Tuning a helical minibinder against a C2 domain protein

The starting design is a 65-residue minibinder whose two helices lie across the strands and loops of a C2 domain-containing protein from Bdelloidea. All structures and binding effects here are computed estimates that still need experimental confirmation.

Target: MSKEHGTLKVTIVEGRHLKDEDIVGKNDAYVEVYLDKDYKQRTKTIRNSNNPKWDEKFTFNLKRDHDDLHLHVYDDDTVGKDSIGSAKIDLRKHDFTKGAYDEWVKLPALLGLRSKGEIHVIIDHHT

Starting design: QKEKLKEKEEKLERQYKRNMQQLLQLLQQQQQAGAPAEDIQIIQQNIQQNHQLYQEERRKFQQQQ

This is the structural model for those sequences.
């Protein structure tokens, strides 16, 4: 059994410049957030915006094998969901004794060189 | 086609149940540890949202039939 190393508090604040997945219009965007595939949380869907503001908080148990926080941004439509983009945040590269991680995280383009937008994420670790 | 839709619905349900188990365990652990009320409230909101989002996703599968 993996040993727990406290809790990770994640705030999904907002997105900006999210690329329109469909033809013309705005996304109905939400963010899926997880440390591993077996335990995923997500924000509510913000309708009709490429600059959604979620300001939603999530708590996770942090385990030894959790090196990355995963984000996956989806456009929520009637027949399912379509990926806008994803990102990984390497938790090992941030010193939480000096404060929370607080960054705009880029969503790399799948087939191009341009970003598919950015997500403002705040991460804090509590023992 | 309907077999694949049913498989996706079953996967959604399994993920929902697993997420709920993790959230309830976390809530119990944090309550027993005397965590601040605001931390408990966040976890309770995560539990409520997990349930609401699951029901919304199930409704989408029902509308596809």
């Amino acid at each position: 059994m993996s040993k727990e190393h406290g809790t990770l508090k994640v705030t999904i604040v907002e997105g900006r410049h999210l690329k329109d997945e469909d033809i013309v219009g705005k996304n109905d965007a939400y963010v899926e957030v997880y440390l591993d595939k077996d335990y995923k949380q997500r924000t509510k869907t913000i309708r009709n915006s490429n600059n959604p503001k979620w300001d939603e908080k999530f708590t996770f148990n942090l385990k030894r094998d959790h090196d990355d926080l995963h984000l996956h941004v989806y456009d929520d439509d009637t027949v399912g969901k379509d990926s806008i983009g994803s990102a990984k945040i390497d938790l090992r590269k941030h010193d939480f004794t000096k404060g929370a991680y607080d960054e705009w995280v880029k969503l790399p383009a799948l087939l191009g060189l341009r970003s598919k937008g950015e997500i403002h994420v705040i991460i804090d670790h509590h023992t | 086609q309907k077999e694949k839709l049913k498989e996706k619905e079953e996967k959604l349900e399994r993920q929902y149940k697993r997420n709920m188990q993790q959230l309830l365990q976390l809530l119990q652990q944090q309550q027993q540890a005397g965590a601040p009320a605001e931390d408990i409230q966040i976890i309770q909101q995560n539990i409520q949202q997990n349930h609401q989002l699951y029901q919304e996703e199930r409704r989408k599968f029902q509308q596809q039939q």

On the first helix, Arg18, Asn19, Gln22 and Leu23 gather around the target's Asp38 to Lys40 loop, while Leu26 rests on target Thr59. On the second, Asn46 and Gln49 hydrogen-bond to the target's backbone, and Asp39 and Lys60 form salt bridges with target Lys9 and Asp76. Each step makes swaps in the template, the best design so far.

The first step is Leu23Ala/Gln25Ala. Leu23 lies against target Tyr39, and Gln25 has no lasting contact. Predicted affinity is raised, and this becomes the template. Ala23 still meets the tyrosine, although binder Asn46 loses contacts with target Phe58 and Thr59. Alanine favors helices and may fit more easily here, but the contacts do not explain the gain.

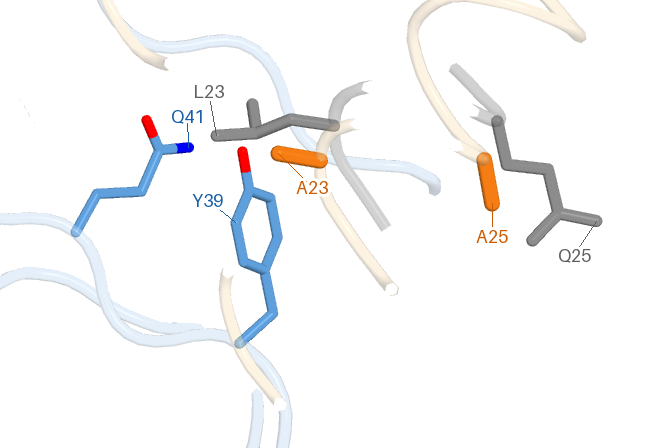
Leu23Ala/Gln25Ala with target Tyr39 and Gln41, showing old side chains in gray, new ones in orange and target residues in blue. Here and below, any dashes link polar atoms that lie close in one sampled model; the text counts only contacts that most of the models share.

Next comes Arg18Lys/Ile43Asn/Phe61Ile, where the old residues touch target Asp38, Thr59 and Val79, respectively. The binder is expected to bind more tightly, and all three swaps are kept. Lys18 forms a salt bridge with target Asp38, Asn43 only grazes the surface, and Ile61 makes no regular contact. Binder Gln15, Glu38 and Asp39 also pick up target Lys40, Lys9 and His126. Better polar pairing may outweigh the lost packing.

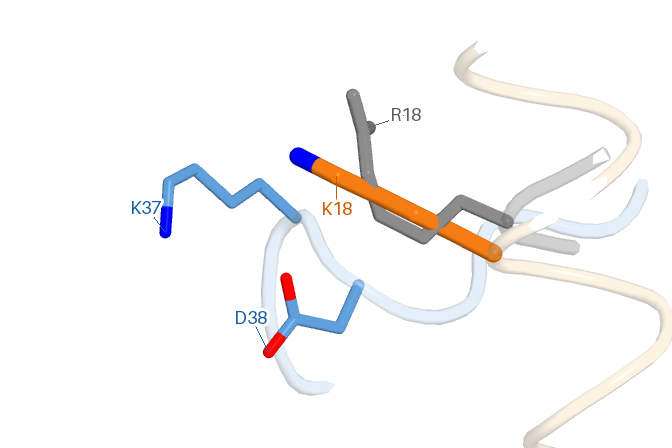
Arg18Lys beside target Lys37 and Asp38.

Ala23Leu/Ala25Gln/Asn43Ile restores three starting residues. Ala23 touches target Tyr39, Ala25 is free, and Asn43 skims target Tyr39 and Thr59. The modeled grip loosens sharply, so the template stands. Leu23 keeps the tyrosine and Ile43 brushes the threonine, but binder Leu26 loses target Phe60 and Asn61, and binder Glu38 loses its salt bridge. The helices may be seated less well.

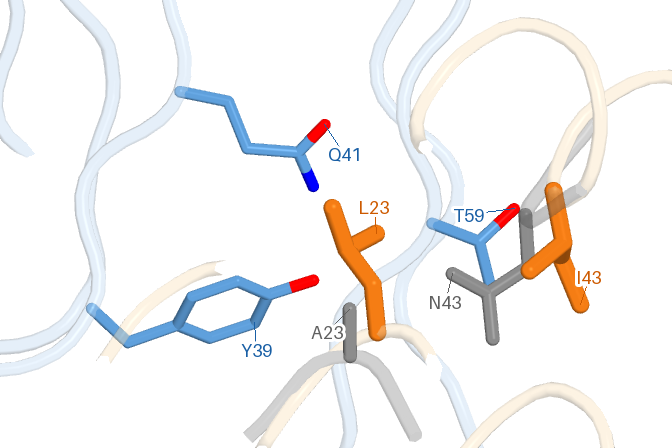
Ala23Leu/Asn43Ile with target Tyr39, Gln41 and Thr59.

Leu26Ile/Ile42Leu exchanges two side chains for their isomers. Leu26 covers target Thr59, Phe60 and Asn61, while Ile42 spans target Lys9 and Lys57 through Thr59. Computed affinity is greatly diminished versus the template. Ile26 now touches target Tyr39 and Asn61, Leu42 keeps only target Lys57, and polar links to target Lys9 and His126 disappear. Since size is unchanged, branching probably matters at one or both sites.

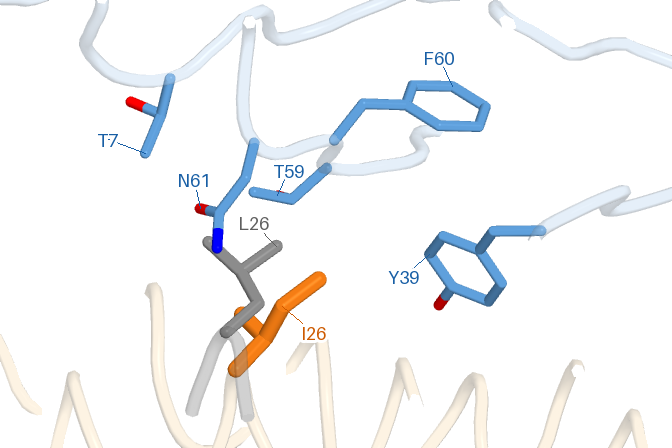
Leu26Ile among target Tyr39, Thr59, Phe60 and Asn61.

In Asn43His/Gln64Arg, both old residues make only glancing contact, Asn43 with target Tyr39 and Thr59, and Gln64 with target Thr78 and Val79. Modeling suggests a large loss of affinity. His43 settles against the tyrosine and Arg64 stays peripheral, while binder Leu26 gives up target Thr59 and binder Gln15 loses target Lys40. The histidine ring may disturb the neighboring fit.

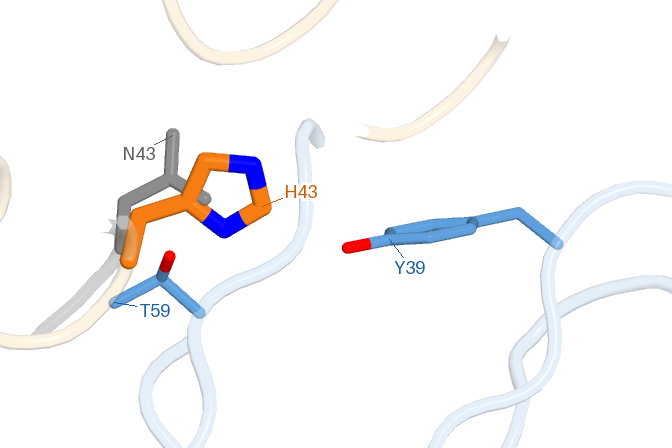
Asn43His beside target Tyr39 and Thr59.

Leu26Ile/Gln29Tyr changes the leucine on target Thr59 through Asn61 and a glutamine that just reaches target Asn61. The pair is predicted to hinder binding severely. Tyr29 finds target Glu4, Gly6 and Thr7, but Ile26 again trades target Thr59 for Tyr39, and the polar links to target Lys9 and His126 break. The new contacts apparently cannot repay those losses.

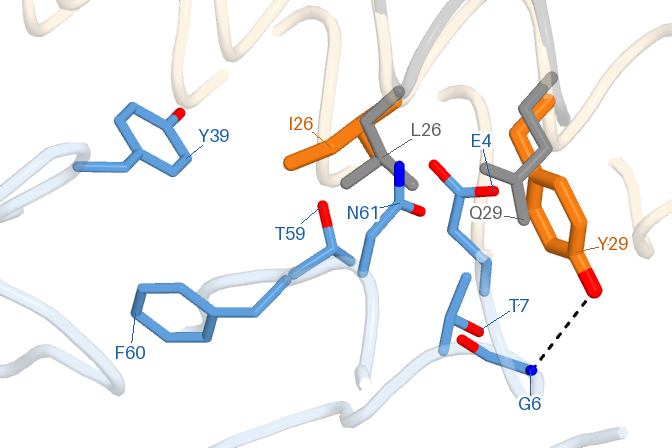
Leu26Ile/Gln29Tyr with target Glu4, Gly6, Thr7, Tyr39 and Thr59 through Asn61.

Consider Lys18Arg/Asn19Tyr/Gln49Tyr. Lys18 pairs with target Asp38. Asn19 touches target Tyr39 and hydrogen-bonds to the Lys40 backbone, while Gln49 bonds to target Glu56 and the Arg42 backbone and leans on Lys44. Predicted affinity is lowered drastically, and no reliable binding arrangement emerges. Bulky rings probably cannot reproduce those close amide hydrogen bonds.

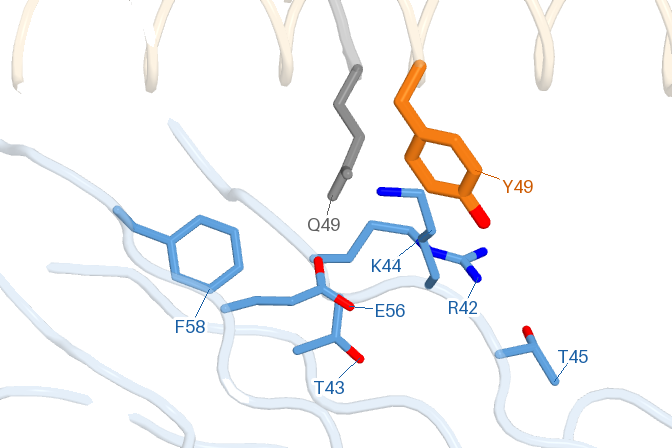
Gln49Tyr with target Arg42, Lys44, Glu56 and Phe58.

Ala23Leu/Gln49Lys replaces the alanine on target Tyr39 and the glutamine linking target Arg42 and Glu56. The binder is expected to bind far less tightly. Locally, little seems amiss: Leu23 keeps the tyrosine, and Lys49 keeps the backbone bond and forms a salt bridge with the glutamate. However, binder Gln15, Asn19 and Asp39 all lose contacts, suggesting that the larger side chains unsettle the wider interface.

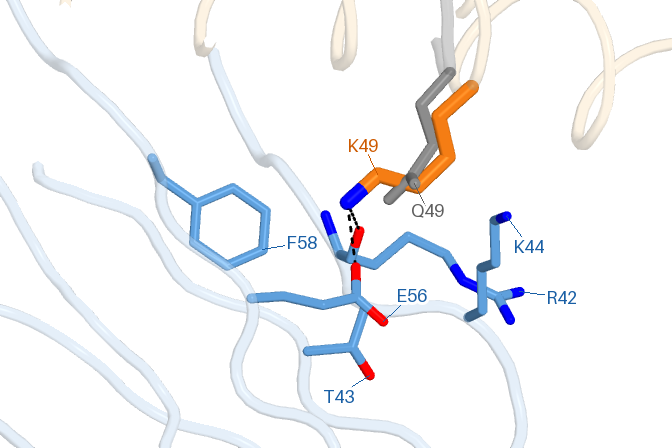
Gln49Lys with target Arg42, Lys44, Glu56 and Phe58.

Gln22Asn/Asn50Ile shortens a residue lying on target Asp38 and Tyr39 and replaces one with no stable partner. The modeled grip tightens, making this the new template. Asn22 hydrogen-bonds to the backbone of target Asp38 and keeps the tyrosine, which Ile50 now also touches. The shorter amide and the hydrophobic contact with the ring could both contribute.

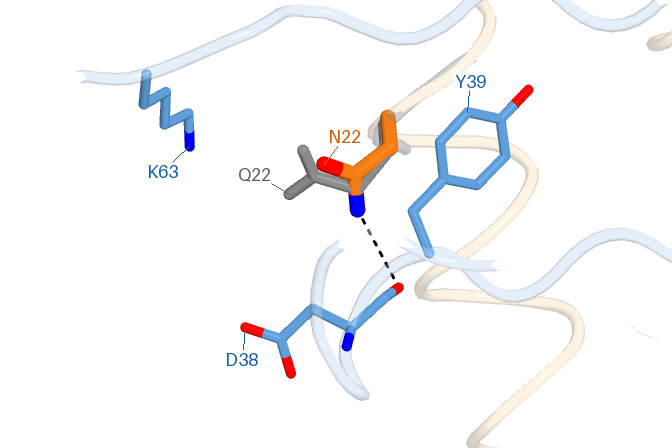
Gln22Asn near target Asp38, Tyr39 and Lys63.

Leu26Ala/Leu53Phe alters two leucines, one on target Thr59 through Asn61 and the other on target Arg42. Computed affinity is roughly retained, and the template stays. Ala26 scarcely reaches the target, whereas Phe53 spreads across target Arg42, Thr43 and Lys44, and binder Gln30 bonds to target Thr59. These gains may offset the lost leucine packing and the broken salt bridge of binder Asp39.

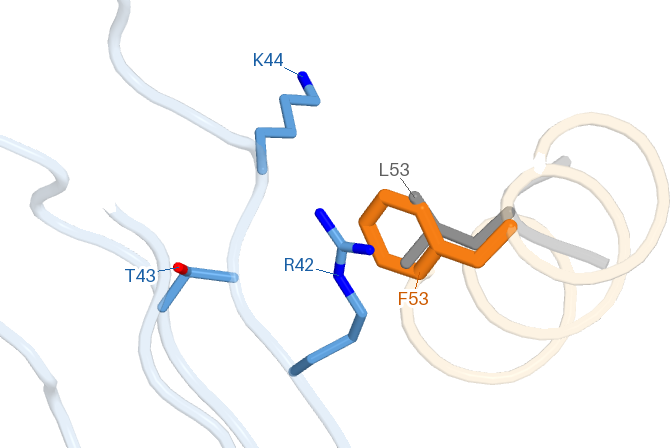
Leu53Phe against target Arg42, Thr43 and Lys44.

Asn22Ile/Asn46Glu replaces two asparagines. Asn22 bonds to the backbone of target Asp38, while Asn46 sits against target Phe58 and bonds to target Gln41 and the backbone of Lys57 and Thr59. Modeling suggests that the binder loses much of its affinity, and it cannot be placed with confidence. Neither new side chain normally donates hydrogen bonds, and burying glutamate's charge is probably costly.

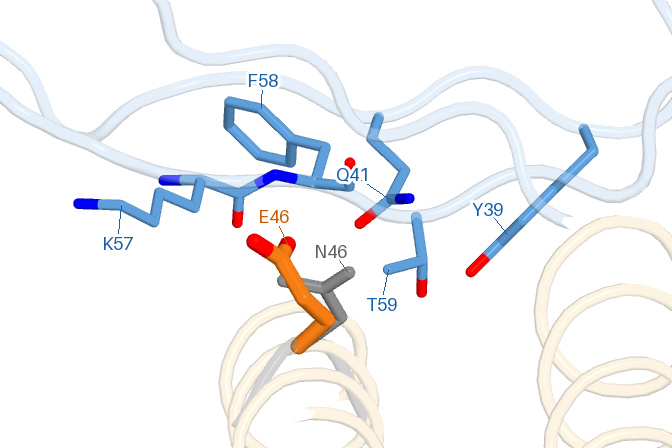
Asn46Glu, laid onto the template's pose, with target Gln41, Lys57, Phe58 and Thr59.

Asn22Lys/Leu26Ile changes the asparagine on target Asp38 and Tyr39 and the leucine on target Thr59 through Asn61. The combination is predicted to hinder binding greatly. Lys22 loses the backbone bond and lies near target Lys63, where like charges may repel. Ile26 once more abandons target Thr59 for Tyr39, so either swap could be responsible.

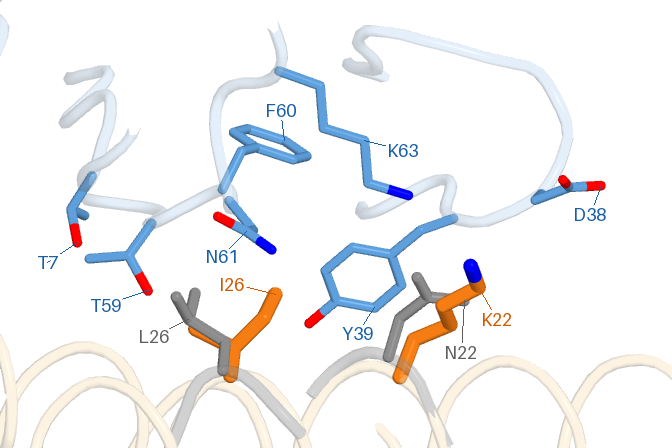
Asn22Lys/Leu26Ile with target Asp38, Tyr39, Thr59, Asn61 and Lys63.

Asn19Arg/Gln29Arg/Asn46Gln lengthens three hydrogen-bonding residues. Asn19 holds the backbone of target Lys40, Gln29 reaches target Asn61, and Asn46 holds the backbone of target Lys57 and Thr59. Predicted affinity falls far below the template's, with no dependable pose. The backbone bonds may require asparagine's short reach, though no swap is tested alone.

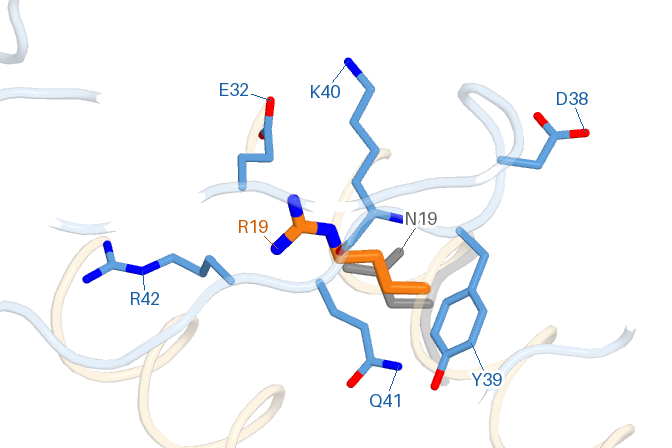
Asn19Arg, laid onto the template's pose, with target Glu32 and Asp38 through Arg42.

Leu26Ala/Leu53Phe/Arg58Lys revisits the leucines on the target's Thr59 and Arg42 patches and also changes binder Arg58, which makes no consistent contact. The binder is expected to bind about as tightly, so the template is unchanged. Phe53 again widens its contact as Ala26 withdraws. Lys58 stays off the target and appears to add nothing to the earlier pair.

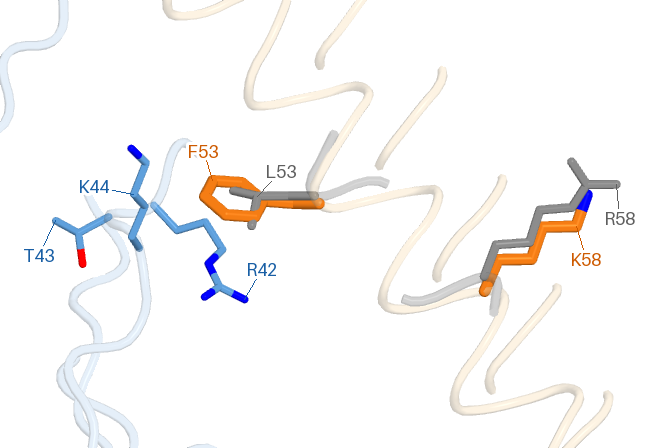
Leu53Phe/Arg58Lys with target Arg42, Thr43 and Lys44.

Gln30Ser/Gln49Tyr replaces one glutamine that skims target Thr7 and Thr59 and another that bonds to target Arg42 and Glu56. The modeled grip is greatly loosened, and the binder's placement becomes uncertain. Both designs carrying Tyr49 behave this way, which makes it the likelier cause.

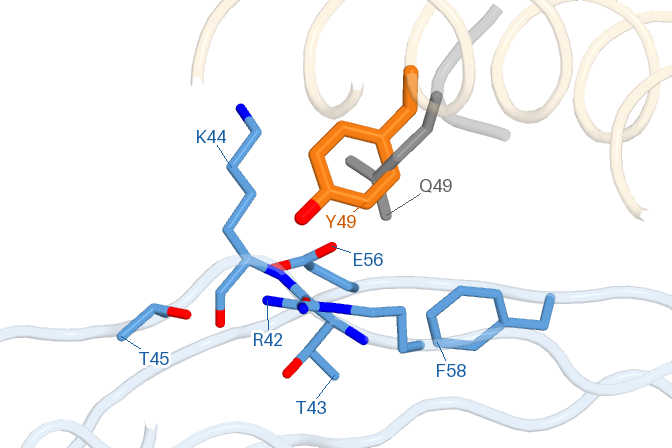
Gln49Tyr among target Arg42 through Thr45, Glu56 and Phe58.

Lys18Asn/Ile50Asn changes the lysine paired with target Asp38 and the isoleucine on target Tyr39. Computed affinity is diminished versus the template. Asn18 hardly reaches the aspartate, and Asn50 has no stable contact. Losing the salt bridge and the ring packing together plausibly explains the drop.

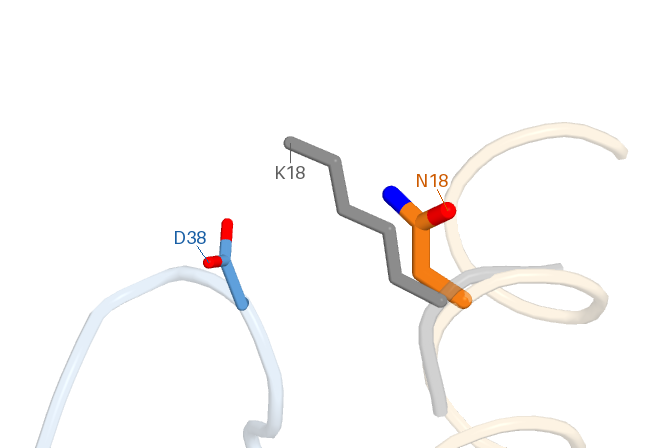
Lys18Asn beside target Asp38.

Asn19Glu/Leu53Trp replaces the asparagine on target Tyr39 and Lys40 and the leucine on target Arg42. Modeling suggests a steep loss of affinity. The binder sits differently, with Glu19 on target Leu110 and Trp53 on target Leu111. The original site may not accommodate the added charge, the larger ring, or both.

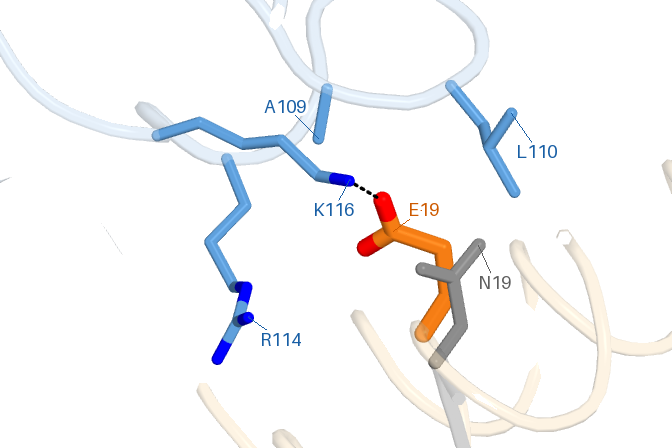
Asn19Glu, with the template laid onto the variant's pose, near target Ala109, Leu110, Arg114 and Lys116.

The best design is the template from the ninth step, carrying Arg18Lys/Gln22Asn/Leu23Ala/Gln25Ala/Ile43Asn/Asn50Ile/Phe61Ile. It is predicted to bind far better than the start, with a confidently modeled interface.

Final design: QKEKLKEKEEKLERQYKKNMQNALALLQQQQQAGAPAEDIQINQQNIQQIHQLYQEERRKIQQQQ

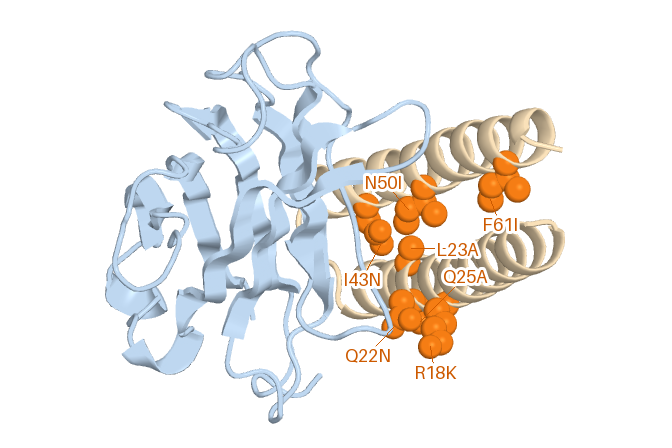
The final complex, with the target pale blue, the binder pale orange and side chains that differ from the start as orange spheres.

Against this target, the predictions favor neutral amides that reach its backbone: binder Asn19, Asn22, Asn46 and Gln49. Around target Tyr39, they favor a small alanine at binder position 23 and a hydrophobic isoleucine at 50. Binder Leu26 and Ile42 cover the strand around target Thr59, although Ala26 is tolerated when Phe53 accompanies it. Complementary charges complete the interface, with binder Lys18 and Lys60 facing target Asp38 and Asp76, and binder Glu38 and Asp39 facing target Lys9.

The predictions argue against bulky or charged replacements for those amides, isoleucine at binder position 26, and a return to leucine at 23. Because the swaps always come in groups, these preferences are inferences, but they suggest that a new contact is worth little if it disturbs the fit around it.